Side-chain edits at the interface of a nanobody and a fungal reductase

The target was a 3-oxoacyl-[acyl-carrier-protein] reductase from Dikarya: MGDYALPLSGKVAVVTGGSRSIGEAIAMELARRGATVVITHVSARSEAHVKEICARIEALPHKPSAHSIRVDLSTLSAPEQVTSSLLEWRGKDLSIDILVNNAGVERVKGLGEISVDDYDTVFNLNVRGVILLTQALLPYLNKNGRIINIGSVGGRSAFKDLSLYCASKAALEGLTRSWAAELGGNGITVNCVAPGPVPSELLDNIPKEIVEMQKTTTPLENRLGTTEEIGNIVAGLAGRDGAWITGQVISASGGWAVY

The starting binder was a 123-residue nanobody (VHH): DVQLVESGGGLVQPGGSLRLSCAASGFTSSIDTMGWFRQAPGKEREFIGAINIRSGRKFYAVSEWGRFTISRDNSKNTLYLQMNSLRPEDTAVYYCAALEMYSDDVSRSLLYWGQGTLVTVSS

Computed backbone of the complex, before any changes:
Amino acid sequence: MGDYALPLSGKVAVVTGGSRSIGEAIAMELARRGATVVITHVSARSEAHVKEICARIEALPHKPSAHSIRVDLSTLSAPEQVTSSLLEWRGKDLSIDILVNNAGVERVKGLGEISVDDYDTVFNLNVRGVILLTQALLPYLNKNGRIINIGSVGGRSAFKDLSLYCASKAALEGLTRSWAAELGGNGITVNCVAPGPVPSELLDNIPKEIVEMQKTTTPLENRLGTTEEIGNIVAGLAGRDGAWITGQVISASGGWAVY
Amino acid sequence: DVQLVESGGGLVQPGGSLRLSCAASGFTSSIDTMGWFRQAPGKEREFIGAINIRSGRKFYAVSEWGRFTISRDNSKNTLYLQMNSLRPEDTAVYYCAALEMYSDDVSRSLLYWGQGTLVTVSS
């Protein structure tokens, strides 16, 4: 009556950018499966909503723990800020089983209009921030741990005026392969989940005509994916069922993109 | 600049057929889907069907199943709507639409519209 109903019981997960959308769904599903979840978020404005997310997690029947860290992961000081917060929270007993690198940003700019600030905005978070945080947390990552990088189908597809975003998500695929090769000796898997089109807002807030036109886009059931479906995929990879999958980019797109 | 121009509307008798065309220009690689809508007087705009530009996959609203066929000529960038067995209830302004996807976040998608072409089904 317990452990197999909560396959992530006893596990500690860090989810970056966990205050909304895909990140929130990932955090909720990991917690529903028994994990203790740490969520990062960047703004003071999101603080109230993050506390609500943590309260919803702690209200689950099995009472998992939740912790939140406000940090701008695009900064050079962020890895130390996260590490320090985690050590304050857990002390020398700190260990991490699951790291989900989900925080990300995009900047819409056509070629010819891209500034150095646009580059810094996207790459300092989507690539450098992922590298530096993962490096800082590596000493605390347990054997048989999981690193899951949230990519995008944009890492291999074209979105007009999103070249920085697309390039940054392609870079995550390369990091995924290299880190899988480096860390596999300890049973650690490193994978990239590449979501297809998923609304960041509630479906009711999206013009119905856009939703109707999207029905040809996704072979599976002729519909958009949901943030909950992405969360389920990530949580599945985080458990024992994902133990033989490493170095992969998994298109979580209902067939919108195949790899 | 994405532009859509419908043509082929007109007066047709019940039971007749009509083929609408939508000439598209200014498409980028971000245009994902083209489709048809219609709006009868006093009614909300109604989805007819769409075709995905990359895959050729089609989807039709259930109410139009069997009477209407969407096709596309890739070389001319033209979308067609073949309407058969027309009924007075099909009287409407027919609109061509194109969906542009800016990102993997669907909330950021844009929908472009033509001016519409009037179809009147009457004796």
């Amino acid at each position: 009556m317990g452990d197999y109903a909560l396959p992530l019981s006893g596990k500690v997960a860090v989810v970056t950018g966990g205050s909304r959308s895909i990140g929130e769904a990932i955090a909720m599903e990991l917690a529903r499966r028994g994990a203790t979840v740490v969520i990062t978020h960047v703004s003071a404005r999101s603080e109230a909503h993050v506390k609500e997310i943590c309260a919803r997690i702690e209200a689950l029947p099995h009472k998992p723990s939740a912790h939140s860290i406000r940090v701008d992961l695009s900064t050079l000081s962020a890895p130390e800020q996260v590490t320090s917060s985690l050590l304050e929270w857990r002390g020398k007993d700190l260990s991490i089983d699951i790291l989900v690198n989900n925080a990300g940003v995009e900047r819409v700019k056509g070629l010819g209009e891209i500034s150095v600030d646009d580059y810094d905005t996207v790459f300092n978070l989507n690539v450098r921030g992922v590298i530096l945080l993962t490096q800082a947390l590596l000493p605390y990552l347990n054997k048989n741990g999981r690193i899951i990088n949230i990519g995008s189908v944009g890492g291999r597809s074209a979105f007009k005026d999103l070249s920085l975003y697309c390039a940054s998500k392609a870079a995550l695929e390369g990091l995924t392969r290299s880190w899988a090769a480096e860390l596999g000796g300890n049973g650690i898997t490193v994978n990239c989940v590449a979501p297809g089109p998923v609304p960041s807002e509630l479906l009711d807030n999206i013009p119905k005509e856009i939703v109707e036109m999207q029905k040809t886009t996704t072979p599976l059931e002729n519909r958009l994916g949901t943030t909950e479906e992405i969360g389920n995929i990530v949580a599945g990879l985080a458990g024992r069922d994902g133990a033989w999958i490493t170095g992969q980019v998994i298109s979580a797109s209902g067939g919108w993109a195949v790899y | 600049d994405v532009q859509l121009v419908e043509s082929g509307g007109g007066l047709v008798q019940p039971g007749g057929s009509l083929r609408l065309s939508c000439a598209a220009s200014g498409f980028t690689s971000s245009i994902d889907t083209m489709g048809w809508f219609r709006q009868a007087p006093g009614k909300e705009r109604e989805f007819i069907g769409a075709i995905n530009i990359r895959s050729g996959r089609k989807f039709y609203a259930v109410s139009e199943w069997g009477r209407f066929t969407i096709s596309r000529d890739n070389s001319k960038n033209t979308l067609y709507l073949q309407m058969n067995s027309l009924r007075p209830e099909d009287t409407a302004v027919y609109y061509c639409a194109a969906l542009e996807m800016y990102s993997d976040d669907v909330s950021r998608s844009l929908l472009y519209w033509g001016q519409g072409t009037l179809v009147t089904v009457s004796s």

The site combined a largely helical stretch of the target, Lys208 to Thr217, with Tyr165 and the loops around Ser152, Lys160 and Val198. The binder's framework and all three CDR loops met the helical stretch, while CDR3 and part of CDR1 reached the target's loops. Residues are numbered sequentially along each chain, not by an antibody scheme. Every structure and change in binding described here was computed rather than measured. Each mutant was made from the running best, initially the starting binder, and compared with it.

The first mutant combined Arg57 to Leu in CDR2 with Met101 to Asn in CDR3. Arg57 had rested against target Pro219, and Met101 against target Pro197. Following these edits, the binder was predicted to bind more weakly, so neither was kept. Leu57 touched target Thr216 and Pro219, while Asn101 traded the proline contact for a hydrogen bond to target Gln214. Lost nonpolar packing was a plausible cost, but the two edits could not be judged separately.

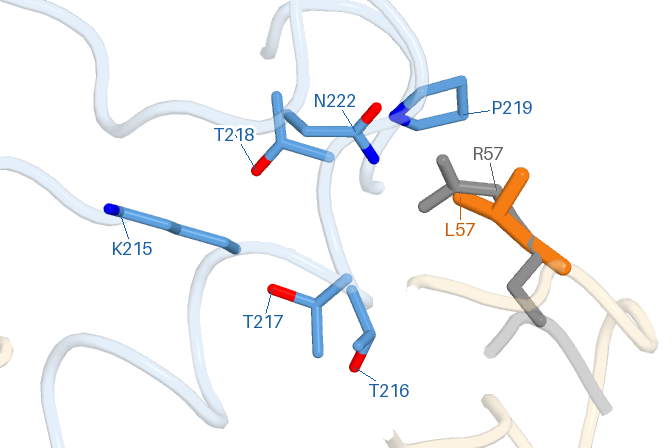
Binder Arg57 to Leu near target Thr216 and Pro219, with the old side chain gray, the new one orange and target residues blue. Here and below, any dashes link polar atoms that lie close in one sampled model; only those that persist from model to model count as bonds in the text.

Ala97 to Ile was paired with Asp104 to Tyr, both in CDR3. Ala97 had only grazed target Met213. Asp104 had hydrogen-bonded to target Ser152 and Tyr165, touched Phe159 and lain near the like-charged Glu106. The binder with these edits underperformed the running best in the prediction. Ile97 gained contact with Met213, and Tyr104 lay against Ser152, Tyr165 and Gly196 without either side-chain hydrogen bond. Those bonds may have been worth more than the added packing, although Ile97 could also have contributed.

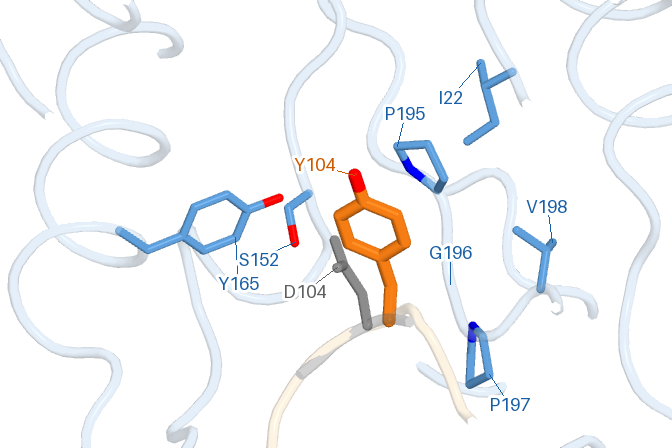
Binder Asp104 to Tyr among target Ser152, Tyr165, Gly196 and Val198.

Tyr102 to Arg changed a CDR3 residue that had merely brushed target Phe159, Lys160 and Leu162. This mutant was modelled as a better binder than the running best and took its place. Arg102 formed a salt bridge with target Asp161, and binder Met101 gained contact with target Trp256. A long, positive side chain probably suited the nearby carboxylate better than a loosely held ring did.

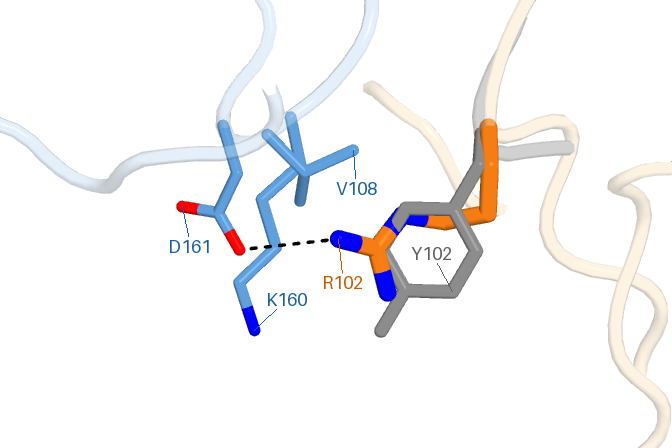
Binder Tyr102 to Arg beside target Val108, Lys160 and Asp161.

Asp105 to Asn removed a charge from CDR3, where the aspartate had hydrogen-bonded to both the backbone and the side chain of target Ser200. If this edit were made, the prediction suggested, binding would probably be little changed, and it was not kept. Asn105 retained the bond to the serine side chain, so neither the charge nor the backbone bond seemed essential.

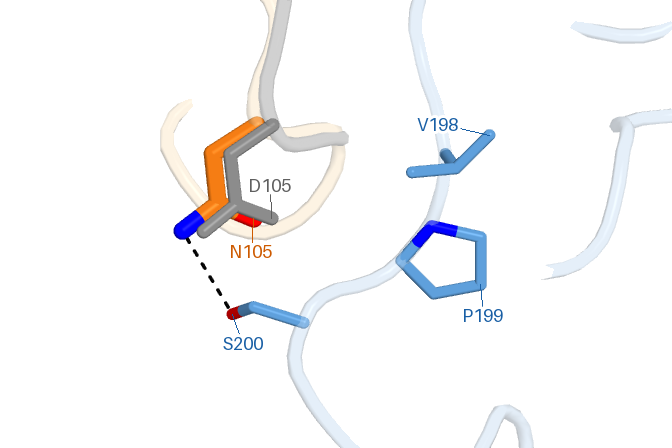
Binder Asp105 to Asn beside target Val198, Pro199 and Ser200.

In CDR1, Ser30 to Glu replaced a residue that had touched target Lys160 and hydrogen-bonded to its backbone. Following this edit, the binder was expected to bind about as strongly as before, and serine stayed. Glu30 lay against Lys160 but lost the hydrogen bond and formed no salt bridge. Placing opposite charges near each other was apparently not enough.

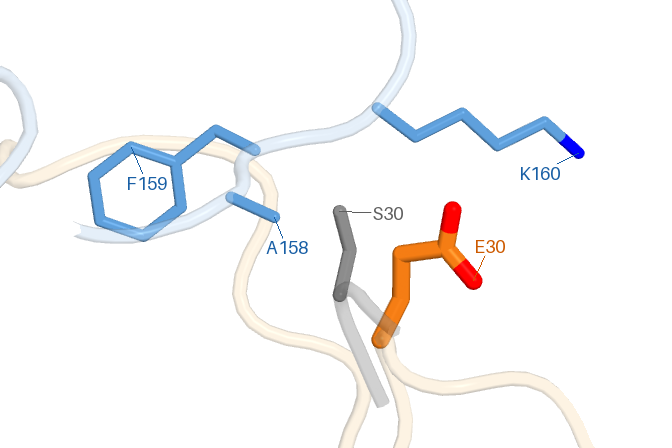
Binder Ser30 to Glu beside target Ala158, Phe159 and Lys160.

Ser107 to Gln lengthened a CDR3 side chain that had rested on target Glu201. The binder with this edit roughly matched the running best in predicted binding and was set aside. Gln107 kept that contact and also reached target Ile206. The cost of ordering a more flexible side chain may have offset the extra contact.

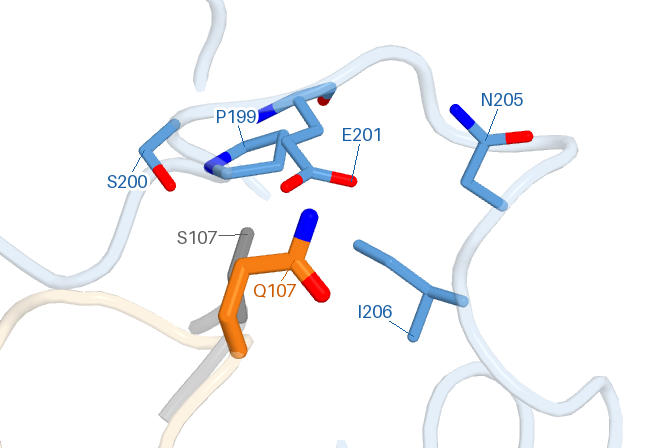
Binder Ser107 to Gln near target Ser200, Glu201 and Ile206.

Phe59 to Tyr added a hydroxyl to a CDR2 ring lying against target Lys215, Thr216 and Asn222. The mutant was computed to be about as good a binder as the running best, which kept phenylalanine. Tyr59 touched the same residues and made no hydrogen bond to the target, suggesting that the ring did the work in both.

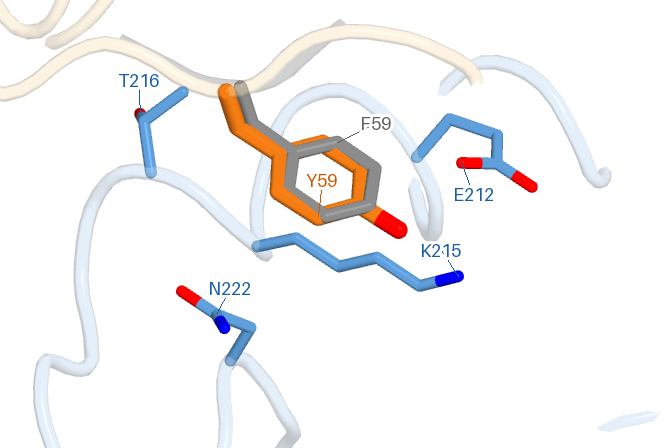
Binder Phe59 to Tyr beside target Lys215, Thr216 and Asn222.

Leu111 to Glu altered the end of CDR3, where leucine had nestled against Glu209, Ile210 and Met213 of the target helix. Were this edit made, binding would be expected to suffer severely, so leucine stayed. The mutant could not be placed reliably on the target, leaving its contacts unknown. A carboxylate would probably have been ill suited to a spot bordered by nonpolar side chains and another acid.

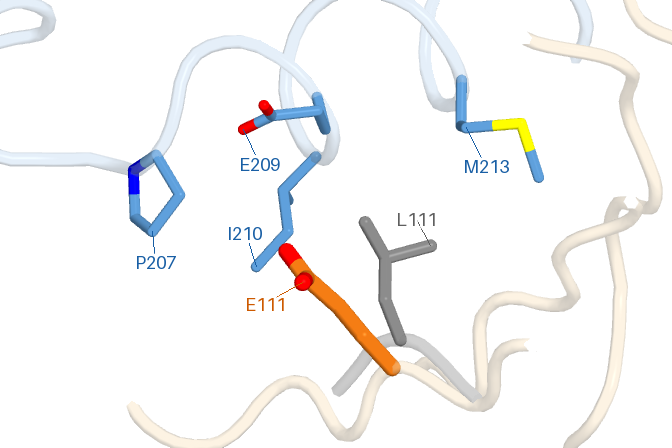
Binder Leu111 to Glu, laid onto the earlier design's pose, near target Glu209, Ile210 and Met213.

Leu111 to Phe offered the same helical patch an aromatic ring. Following this edit, the binder was predicted to bind more weakly, and leucine again stayed. Phe111 still touched target Glu209, Ile210 and Met213, so the contacts did not explain the loss. The larger, flatter side chain may simply have fitted less well.

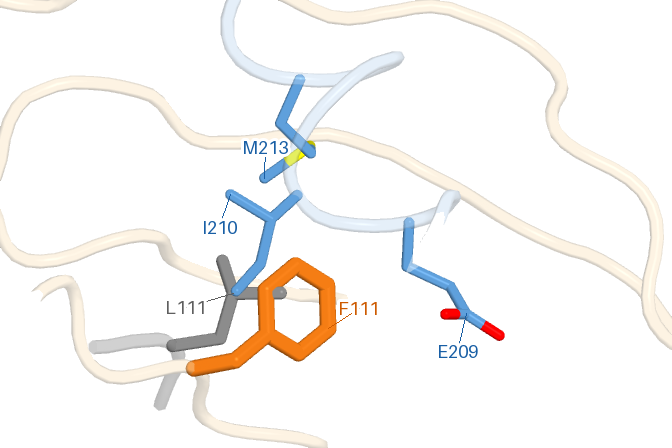
Binder Leu111 to Phe against target Glu209, Ile210 and Met213.

Ala50 to Met enlarged a CDR2 residue that had touched target Thr216. The binder with this edit fell short of the running best in modelled binding and was dropped. Met50 reached target Met213 and Lys215 as well, but its neighbours' contacts shifted. Binder Thr33 exchanged its hydrogen bond to Thr216 for one to the Met213 backbone, and binder Phe59 lost touch with target Asn222. Crowding was the likely cause.

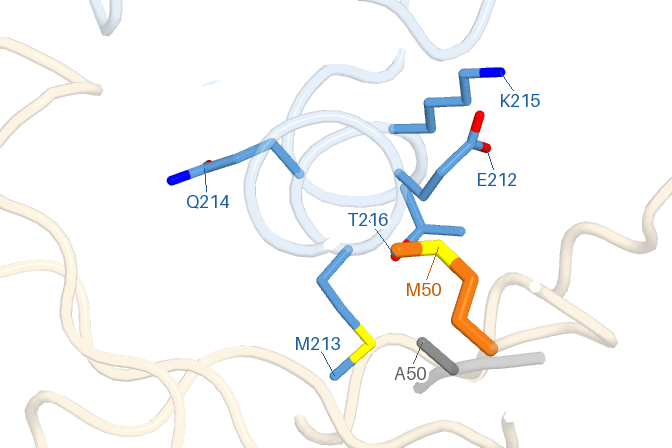
Binder Ala50 to Met beside target Met213, Lys215 and Thr216.

Ala50 to Tyr put a still larger group where the methyl had met target Thr216. This mutant was predicted to be a far worse binder than the running best. Tyr50 hydrogen-bonded to the side chain and backbone of target Glu212 and touched Met213 and Thr216, while binder Phe59 again lost target Asn222. The penalty grew with side-chain size despite the added contacts, which suggested that there was little room against the helix.

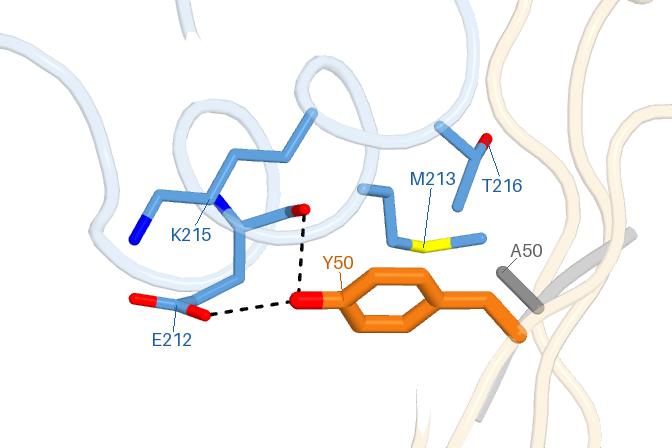
Binder Ala50 to Tyr beside target Glu212, Met213 and Thr216.

Ser30 to Trp introduced a large ring in CDR1, where serine had hydrogen-bonded to the backbone of target Lys160. If this edit were made, binding would be expected to improve, and the mutant became the running best. Trp30 gave up the hydrogen bond but spread across target Ala158, Phe159 and Lys160. Its broad indole probably covered loop surface that neither serine nor glutamate had used.

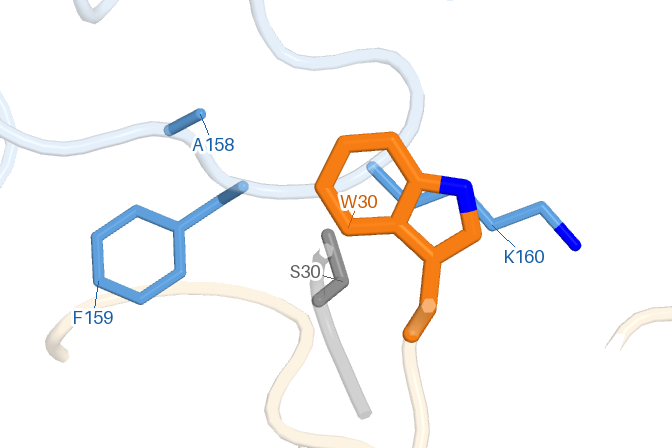
Binder Ser30 to Trp beside target Ala158, Phe159 and Lys160.

Asp104 to Glu and Val106 to Ala were made together in CDR3. Asp104 had bonded to target Ser152 and Tyr165 while lying near target Glu106, and binder Val106 had contacted target Pro197, Val198, Pro199, Gln214 and Leu224. Following these edits, the binder was predicted to bind more strongly, and both were carried forward. Glu104 kept the hydrogen bonds, reached target Pro195 and Gly196, and no longer sat close to Glu106. Ala106 still touched Pro199 and Leu224, both residues kept their backbone bonds to Val198, and binder Ser107 gained a bond to the backbone of target Glu201. Reduced repulsion or an easier fit of the loop could have helped, but this mutant alone could not distinguish them.

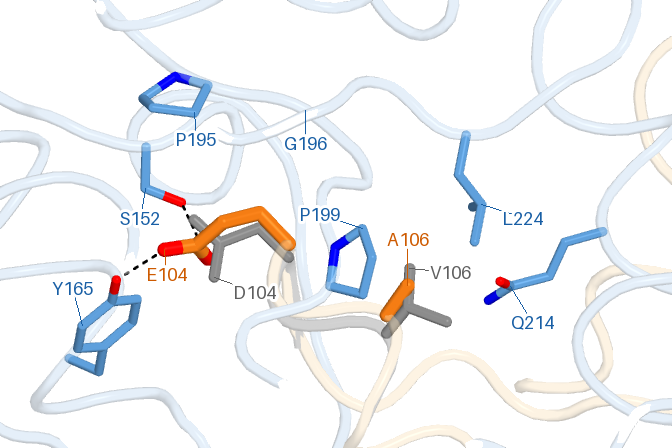
Binder Asp104 to Glu and Val106 to Ala among target Ser152, Tyr165, Pro199 and Leu224.

Trp30 to Ser and Glu104 to Asp restored two starting residues. Trp30 had covered target Ala158 to Lys160, and Glu104 had bonded to target Ser152 and Tyr165. The binder with these edits was predicted to underperform the running best and was discarded. Ser30 regained its bond to the Lys160 backbone without the broad packing, Asp104 again approached target Glu106, and binder Met101 lost target Trp256. Either edit might have caused the decline.

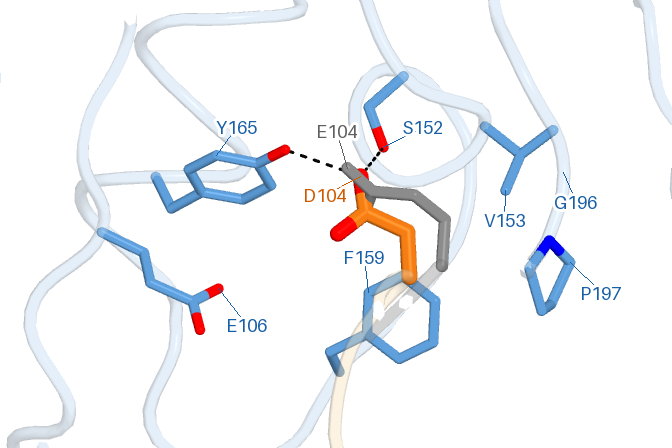
Binder Glu104 to Asp near target Glu106, Ser152, Phe159 and Tyr165.

Glu104 to Asp was then made alone, shortening the acid that had bonded to target Ser152 and Tyr165. This mutant was modelled as about as good a binder as the running best, which kept glutamate. Asp104 preserved both bonds, and neither its nearness to target Glu106 nor the loss of contact between binder Met101 and target Trp256 carried a clear cost. By inference, the preceding decline came mainly from removing Trp30, and the earlier paired gain owed more to Ala106 than to Glu104.

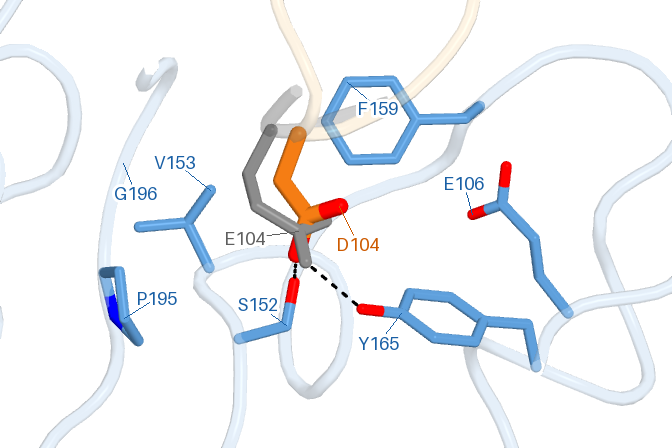
Binder Glu104 to Asp among target Glu106, Ser152, Tyr165 and Pro195.

Arg102 to Phe and Glu104 to Tyr replaced two CDR3 charges with rings. In the running best, Arg102 now only skimmed target Val108 and the loop from Phe159 to Leu162, while Glu104 bonded to target Ser152 and Tyr165. Were these edits made, binding would probably be compromised, according to the prediction, so neither was kept. Phe102 settled against target Val108 and Lys160. Tyr104 touched Tyr165 without the side-chain hydrogen bonds, and binder Ala106 lost its backbone bond to target Val198. Both mutants containing Tyr104 thus pointed to the value of those polar contacts, though neither isolated the edit.

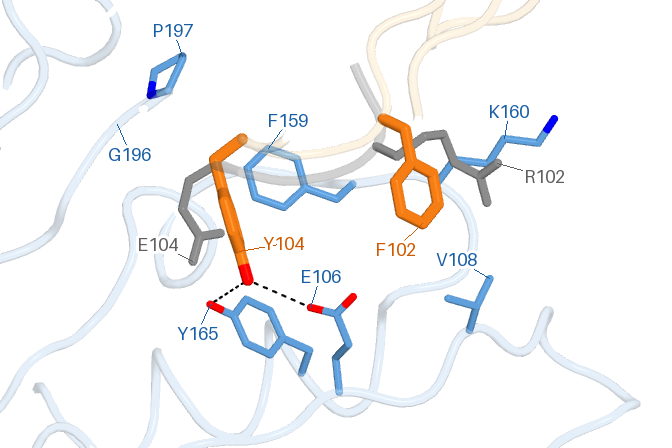
Binder Arg102 to Phe and Glu104 to Tyr near target Val108, Lys160 and Tyr165.

The best design overall, predicted to bind far better than the start, carried Trp30, Arg102, Glu104 and Ala106: DVQLVESGGGLVQPGGSLRLSCAASGFTSWIDTMGWFRQAPGKEREFIGAINIRSGRKFYAVSEWGRFTISRDNSKNTLYLQMNSLRPEDTAVYYCAALEMRSEDASRSLLYWGQGTLVTVSS

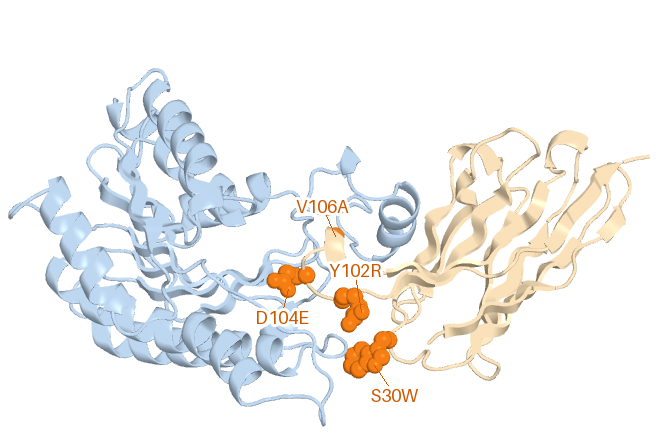
The whole final complex, with the target pale blue, the binder pale orange and the side chains that differ from the start as orange spheres.

Against the target helix, the predictions favored close fit over added bulk. They preferred leucine at binder position 111, facing target Ile210 and Met213, and a small residue at 50, while either Phe or Tyr served at 59. Binder Thr33, Phe37, Phe47, Leu99 and Trp113 also lined this face, and Glu44 formed a salt bridge with target Lys208, although none of these was varied.

Along the target loops, the predictions favored a broad aromatic side chain at binder position 30 and arginine over tyrosine at 102, even though its salt bridge did not persist. Either acid at 104 could bond to target Ser152 and Tyr165, and a small residue probably suited 106, where the backbone paired with target Val198. Positions 105 and 107 tolerated the polar replacements tried. The clearest things to avoid were an acid or a ring at 111 and bulk at 50. With less certainty, the predictions also argued against tyrosine at 104 and against the pairing of Leu57 with Asn101.